A histidine sits amid the helical surface that this nanobody is modelled to cover, with aromatic, aliphatic and charged side chains around it. It belongs to a KaiC-like domain-containing protein, the target of the design. Structures and outcomes alike are computed here, and every verdict rests on a predicted interface, with no affinity measured.

Target sequence: MGVADSEAAAFSRELAALKREGCNVLVVDDPGGERAACERLLGGHDLDRHHVFLSTSVPLADVLARHGSRDRDASRFGVVDATGSDTTRSAVAAAPTGAVGPSLGAGEPEWYDDLDDPTDLEALFATVSSHLDRVVDGEQGAPGELRFCLDSLDPLADAVPEESLFRFLHLLTSTVRDARGMGHVHASAGVHDETIDAIEPLFDATVYVETRPDGATQQRWVLRDADIETGWFELA

Starting nanobody: DVQLQESGGGLVQAGGSLRLSCAASGSISSLLEVGWWRQAPGKEREFVARILYGGYTKLADSVKGRFTISIDSAENTLALQMNRLKPEDTAVYYCFAFDYQSYWGQGTQVTVSS

Here is the predicted structure of the unmutated complex.
Amino acid sequence: MGVADSEAAAFSRELAALKREGCNVLVVDDPGGERAACERLLGGHDLDRHHVFLSTSVPLADVLARHGSRDRDASRFGVVDATGSDTTRSAVAAAPTGAVGPSLGAGEPEWYDDLDDPTDLEALFATVSSHLDRVVDGEQGAPGELRFCLDSLDPLADAVPEESLFRFLHLLTSTVRDARGMGHVHASAGVHDETIDAIEPLFDATVYVETRPDGATQQRWVLRDADIETGWFELA
Amino acid sequence: DVQLQESGGGLVQAGGSLRLSCAASGSISSLLEVGWWRQAPGKEREFVARILYGGYTKLADSVKGRFTISIDSAENTLALQMNRLKPEDTAVYYCFAFDYQSYWGQGTQVTVSS
């Protein structure tokens, strides 16, 4: 076994251990690029995964089309909408009841919450925590069964002080880890780099994702506790 | 920097109780996380209980129903009430805090005799 094979094996072992123990990954994406790593970090939707999404920028329709199951099973699925988008809220109200029609009884589904003030981080965490608790069903779930995604920290970094954001992320990452889940948080490279540096210690790993001019997407991982840094390799 | 000092350890009979305290140099309720870990001889340090900012608590499965973690704001201390102690609870108990970085106390010995 060559040196490169030994390093790849070490990376794979450490990542698998993190997934079993509960972990959080900071995903640093190209600005305006796709969230290419997100689908891989969420795992297969045809598996018995439980997903909770916190959306600050991705419309609900895109969440449902891209990451969510059409199952709409509140015991396995949750979305906290912090985008402030009336269009997303209207789509949820129209869709969940199977086109029951315009009726005062068409409330929001149990798997969905919309925040009045997405900059109220205490309320935001309480709402996310409620969804995490519901999908884990009381005790710690099976290792890696829970998957959590914050689609972008950028709107929060724009709207709240760094100390408040750090506190929020510490609560969030601690809660995901306690559930033995795998969480990830997206940030745009070059947008809030000082904030990214400050919050990086809250995460077990950082993955950098770049899209080349030919459209191929590459990734580079840093596993802090294991002191492992990979080179760039294809995200396939 | 946060300085942590544990007290309350000692020798106790199985089935007995002990209360550990941890004093902090700053306001303990403003820290991002405070908690207790323990290390038995020849074993790795293991989680016992913690409180996150805002009052979110968790206890290890092995101590649920027997241990209670709390903050005394008036005394500015973190407490671990340990009831129905078992010999397997014998360990050095460490106070832990997180506030942008990790801080550990020096530990206090708890010995549970059968």

Numbering is sequential along each chain and follows no antibody scheme. The histidine is the target's His170, which accepts or donates a hydrogen bond with the binder's Glu33. The binder's CDR1 and CDR3 loops gather around it and Phe166, while CDR2 reaches the target's Phe125, Arg167, Leu171, Ser174 and Asp178. Each round mutates the reference, the best design so far, and is judged against it.

## Round 1: position 32

With p.Leu32Met in place, the binder is predicted to outbind the reference. Leucine at this CDR1 position lies against the target's Phe166, Arg167 and His170, and methionine keeps the same partners. An unbranched, flexible side chain may settle more easily among them, but the contacts alone do not explain the gain. Met32 is carried forward.

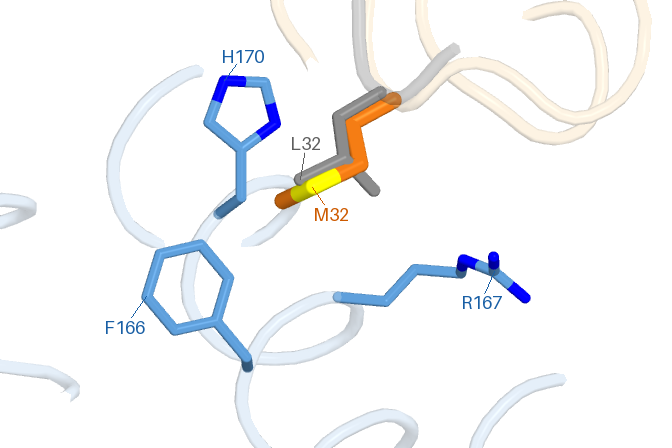
The p.Leu32Met mutation beside Phe166, Arg167 and His170, with the old side chain gray, the new one orange and target residues blue. The close-ups each come from a single predicted structure, whose polar contacts are dashed; the text counts only contacts that most of the models share.

## Round 2: positions 56 and 98

As a result of p.Tyr56Asp+p.Phe98Tyr, predicted affinity is lost. In CDR2, Tyr56 rests on the target's Phe125, whereas aspartate gives up that contact and brings a negative charge near the target's Asp178. In CDR3, Tyr98 retains phenylalanine's packing against the target's Phe166, His170 and Leu202. The binder's Ser30 gains a backbone hydrogen bond to Arg167. Position 56 is the likelier culprit, though the mutations are not separated.

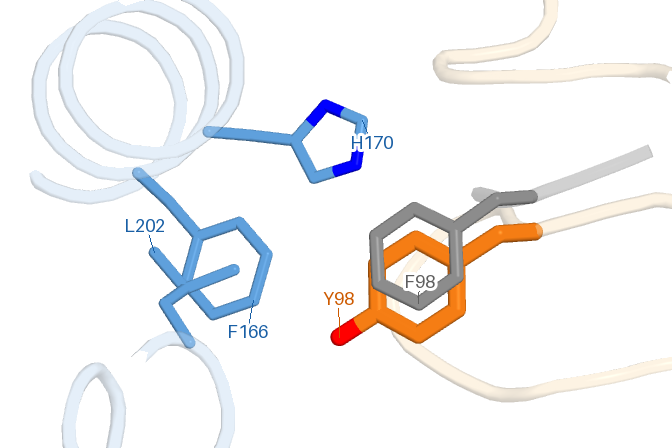
The p.Phe98Tyr mutation with the target's Phe166, His170 and Leu202.

## Round 3: position 100

The mutation p.Tyr100Phe is likely a wash for binding. Either ring at this CDR3 position lies against the target's Glu163 and Phe166, suggesting that the hydroxyl adds little in this setting. The binder's Tyr53 picks up a hydrogen bond to the target's Glu122, without evident benefit. The reference keeps Tyr100.

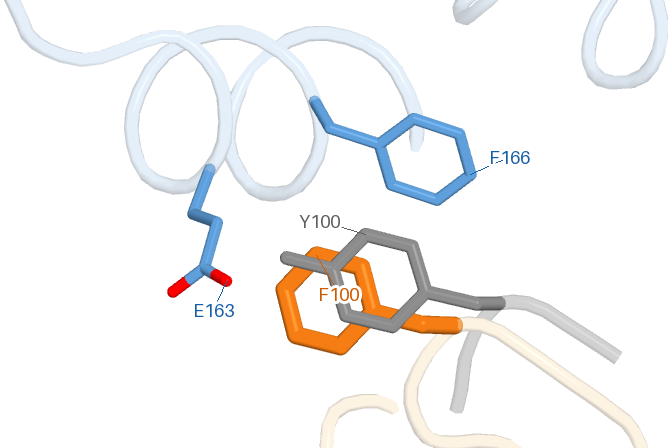
The p.Tyr100Phe mutation with the target's Glu163 and Phe166.

## Round 4: position 50

Adding p.Arg50Ser to the binder is expected to make binding much weaker. Arg50, in CDR2, forms a salt bridge with the target's Asp178. Serine, short and neutral, makes no lasting contact. The binder gains a backbone hydrogen bond from Ser30 to Arg167 and packing of Tyr56 on Leu171, but these apparently cannot replace the ion pair.

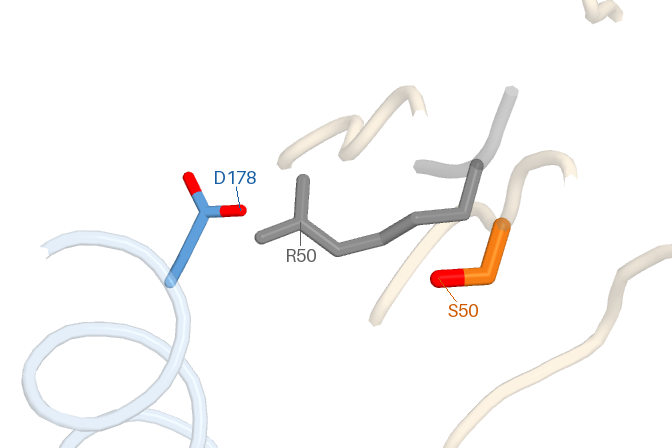
The p.Arg50Ser mutation with the target's Asp178.

## Round 5: position 53

With p.Tyr53Arg in place, the modelled binder underperforms the reference. Tyr53, in CDR2, lies against the target's Arg167, a favorable pairing for an aromatic ring. The mutation substitutes a nearby like charge. Loss of the ring, perhaps compounded by repulsion, seems to outweigh a new hydrogen bond between the binder's Tyr100 and Arg167.

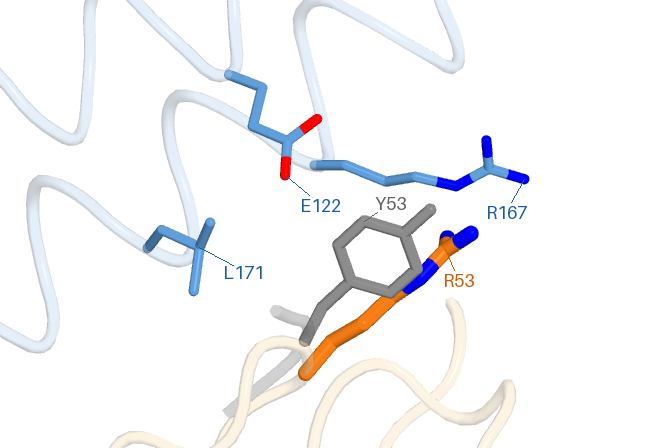
The p.Tyr53Arg mutation with the target's Glu122, Arg167 and Leu171.

## Round 6: position 56

As a result of p.Tyr56Leu, computed affinity falls sharply. Leucine still touches the target's Phe125, as tyrosine does, so the contacts do not account for so large a drop. A broad aromatic face may supply a fit that a smaller, branched side chain cannot.

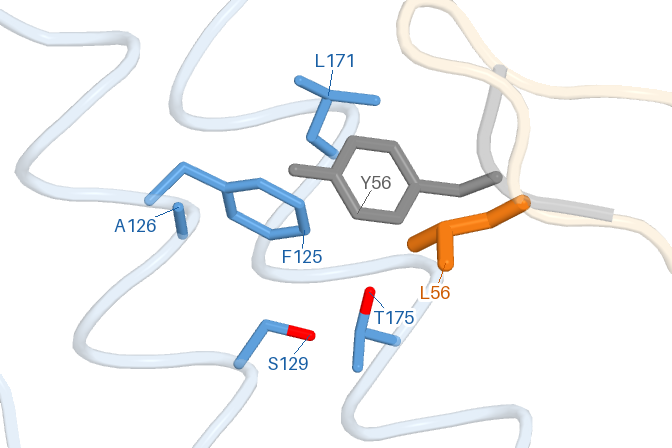
The p.Tyr56Leu mutation with the target's Phe125, Leu171 and neighboring residues.

## Round 7: positions 50 and 100

The pair p.Arg50Ile+p.Tyr100Trp is likely a major setback for binding. The variant cannot be placed reliably on the target, so its contacts are unknown. Isoleucine cannot reproduce Arg50's salt bridge to Asp178, and tryptophan adds bulk where Tyr100 meets the target's Glu163 and Phe166. Given round 4, losing arginine could suffice, leaving tryptophan's effect unresolved.

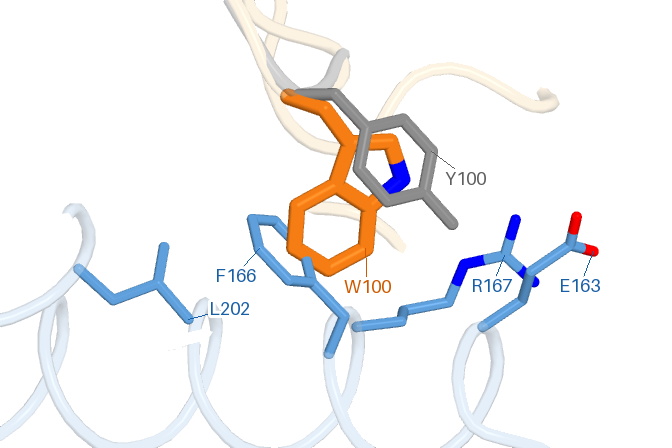
The p.Tyr100Trp mutation with the target's Glu163, Phe166, Arg167 and Leu202, the variant laid onto the reference pose.

## Round 8: positions 52 and 56

Adding p.Leu52Phe+p.Tyr56Ile should weaken predicted binding. In CDR2, Phe52 keeps leucine's contacts with the target's Leu171 and Ser174 and also reaches His170. Ile56 touches Leu171 as well as tyrosine's partner, Phe125. Meanwhile, the binder's Phe98 loses contact with Phe166. The larger residue at 52 may disturb nearby packing, or the missing ring at 56 may be responsible.

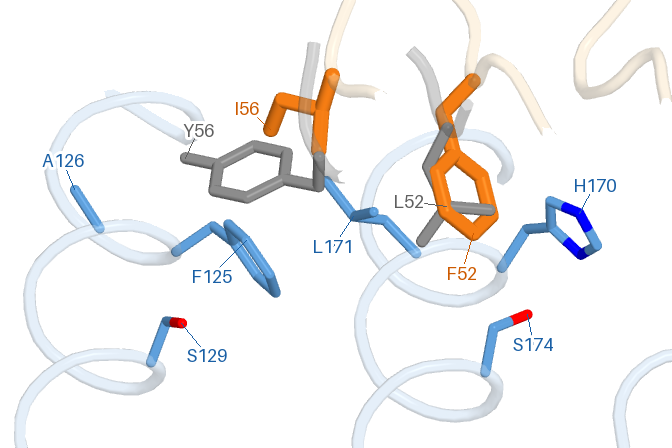
The p.Leu52Phe+p.Tyr56Ile mutations with target residues including Phe125, His170, Leu171 and Ser174.

## Round 9: positions 32 and 56

With p.Met32Val+p.Tyr56Arg in place, the binder is predicted to fall far short of the reference. No trustworthy binding mode emerges. Valine shortens the side chain that meets the target's Phe166, Arg167 and His170, while arginine puts a charge where tyrosine meets Phe125. Either could contribute, although round 6 already shows how sensitive position 56 is.

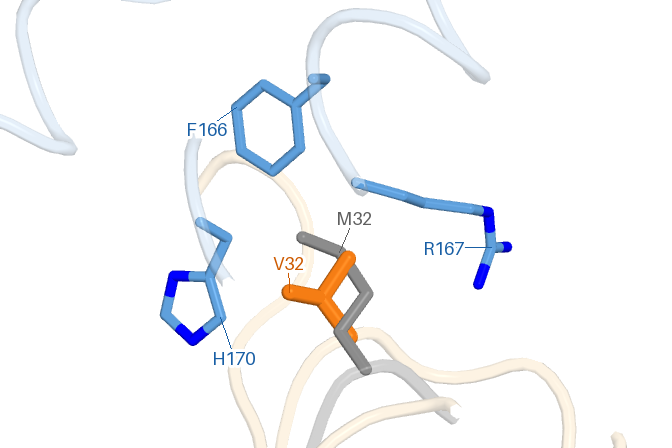
The p.Met32Val mutation with the target's Phe166, Arg167 and His170.

## Round 10: positions 52 and 56

As a result of p.Leu52Ala+p.Tyr56Ala, much of the predicted affinity is lost, and the binder's placement is again uncertain. In the reference, Leu52 covers the target's Leu171 and Ser174, and Tyr56 covers Phe125. Trimming both to methyl groups probably leaves CDR2 too little nonpolar surface for this patch.

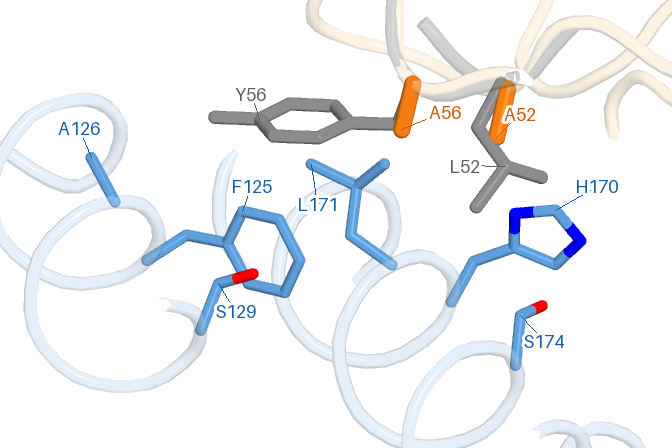
The p.Leu52Ala+p.Tyr56Ala mutations with target residues including Phe125, Leu171 and Ser174, the variant laid onto the reference pose.

## Round 11: position 50

The mutation p.Arg50Thr is likely a severe setback for binding. Like serine, threonine loses the salt bridge to the target's Asp178 and finds no stable partner, while the binder's Ser30 and Tyr56 gain the same contacts as in round 4. The agreement suggests that this position needs arginine's reach and charge.

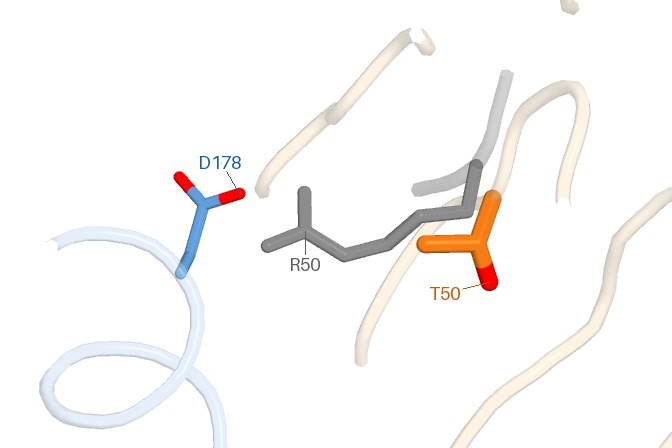
The p.Arg50Thr mutation with the target's Asp178.

## Round 12: positions 30 and 53

Adding p.Ser30Gln+p.Tyr53Arg is expected to loosen binding. Ser30, in CDR1, only grazes the target's Arg167, and glutamine makes no persistent contact. Arg53 again replaces ring packing with a like charge beside Arg167, and the binder's Tyr100 again gains a hydrogen bond to that residue. The result resembles round 5, so glutamine offers no evident rescue.

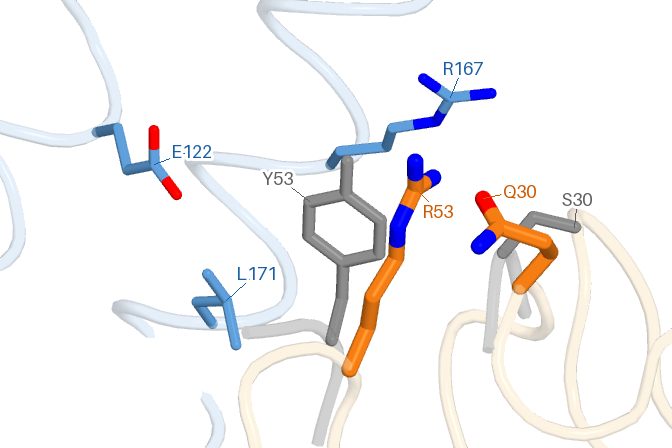
The p.Ser30Gln+p.Tyr53Arg mutations with the target's Glu122, Arg167 and Leu171.

## Round 13: positions 58 and 102

With p.Lys58Arg+p.Ser102Lys in place, the binder is predicted to outperform the reference. Lys58, in CDR2, both touches the target's Asp178 and forms a salt bridge with it, and arginine does likewise. Its flat guanidinium group may engage the carboxylate better. Position 102, in CDR3, has no steady contact as serine or lysine, but an indirect effect cannot be excluded. Both mutations are carried forward.

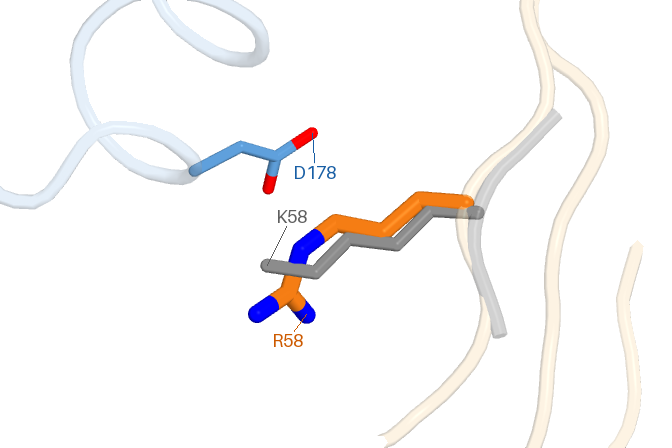
The p.Lys58Arg mutation with the target's Asp178.

## Round 14: position 53

As a result of p.Tyr53Asp, modelled affinity declines. Aspartate exchanges tyrosine's packing on the target's Arg167 for a salt bridge. The binder's Asp99 also pairs with Arg167, and Ser30 gains a backbone hydrogen bond to it. Since both charges at position 53 fare worse than tyrosine, the ring probably matters more than charge complementarity, perhaps because burying an ion pair costs hydration.

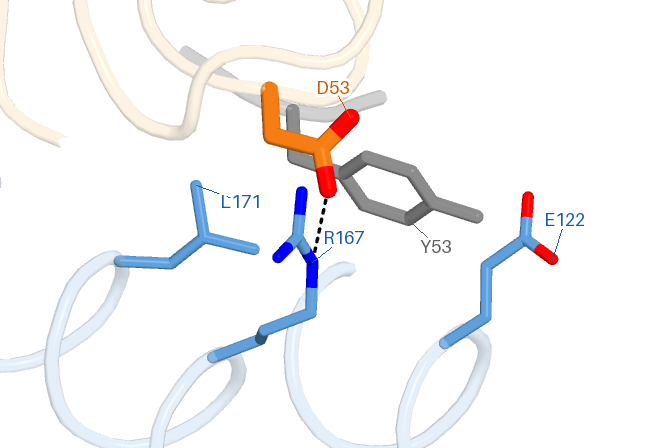
The p.Tyr53Asp mutation with the target's Glu122, Arg167 and Leu171.

## Round 15: positions 32 and 99

The pair p.Met32Pro+p.Asp99Ser is likely an improvement in binding. In the current reference, Met32 touches the target's Phe166 and Arg167, and proline reaches His170 too. In CDR3, Asp99 has no steady partner, whereas serine brushes Phe166.

Elsewhere in the binder, Ser30 gains a backbone hydrogen bond to Arg167, Tyr56 meets Leu171, and Tyr100 hydrogen-bonds to Glu162, while Leu52 loses Ser174. Proline may stiffen CDR1, and serine removes a negative charge near an acidic stretch of the target, but neither can be credited alone. Both are carried forward.

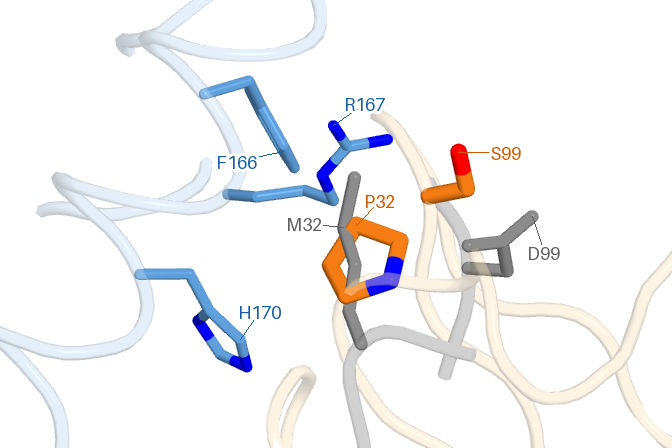
The p.Met32Pro+p.Asp99Ser mutations with the target's Phe166, Arg167 and His170.

## Round 16: positions 58 and 100

Adding p.Arg58Gly+p.Tyr100Arg should make predicted binding far weaker. Glycine gives up Arg58's packing and salt bridge at the target's Asp178. Tyr100 hydrogen-bonds to the target's Glu162 and lies against Phe166 and Ala198, whereas Arg100 touches Asp197 and makes a backbone hydrogen bond to it. The binder adopts a different pose, plausibly because it loses holds on both sides of the site. The reference stands.

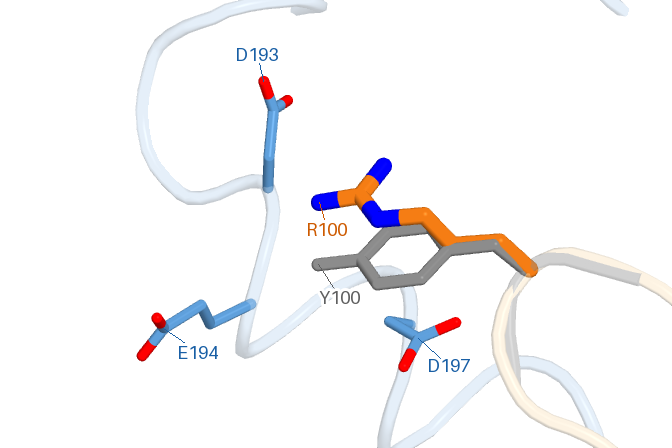
The p.Tyr100Arg mutation with the target's Asp193, Glu194 and Asp197, the old binder laid onto the new pose.

## What the target asks of a binder

The best design is that of round 15, which differs from the start by p.Leu32Pro+p.Lys58Arg+p.Asp99Ser+p.Ser102Lys. It is predicted to bind far better than the starting nanobody, with a confidently modelled interface.

Final nanobody: DVQLQESGGGLVQAGGSLRLSCAASGSISSLPEVGWWRQAPGKEREFVARILYGGYTRLADSVKGRFTISIDSAENTLALQMNRLKPEDTAVYYCFAFSYQKYWGQGTQVTVSS

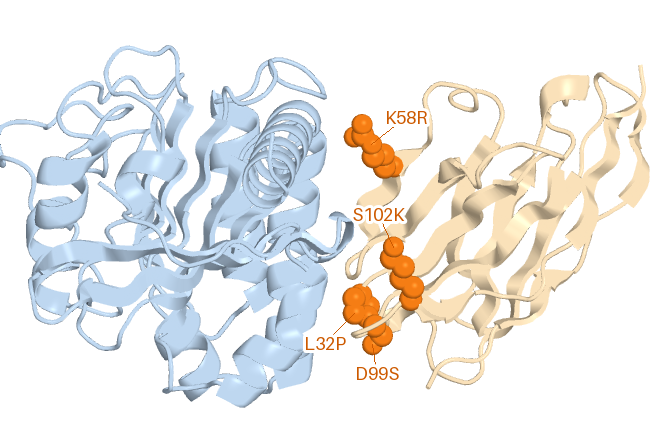
The final complex, with the target pale blue, the binder pale orange and side chains that differ from the start as orange spheres.

The predictions favor long, positive side chains facing the target's Asp178: arginine at binder position 50 above all, and probably at 58 too. They also favor tyrosine at 56 against Phe125 and Leu171, and at 53 against Arg167. Leu52 remains on Leu171, though it is never varied alone.

Around the target's Phe166 and His170, the models prefer a nonpolar residue at binder position 32, with proline alongside Ser99 the best combination tried. Aromatic rings at 98 and 100 cover Phe166, and tyrosine and phenylalanine fare alike at 100 where compared. The final model also retains Glu33's hydrogen bond to His170 and has a salt bridge from framework Lys64 to the target's Glu139, neither tested by mutation.

The changes to avoid, by these predictions, are a neutral residue at 50, a nonaromatic one at 56 and either charge at 53. A new salt bridge or hydrogen bond is no assurance of better modelled binding when it costs a well-placed ring.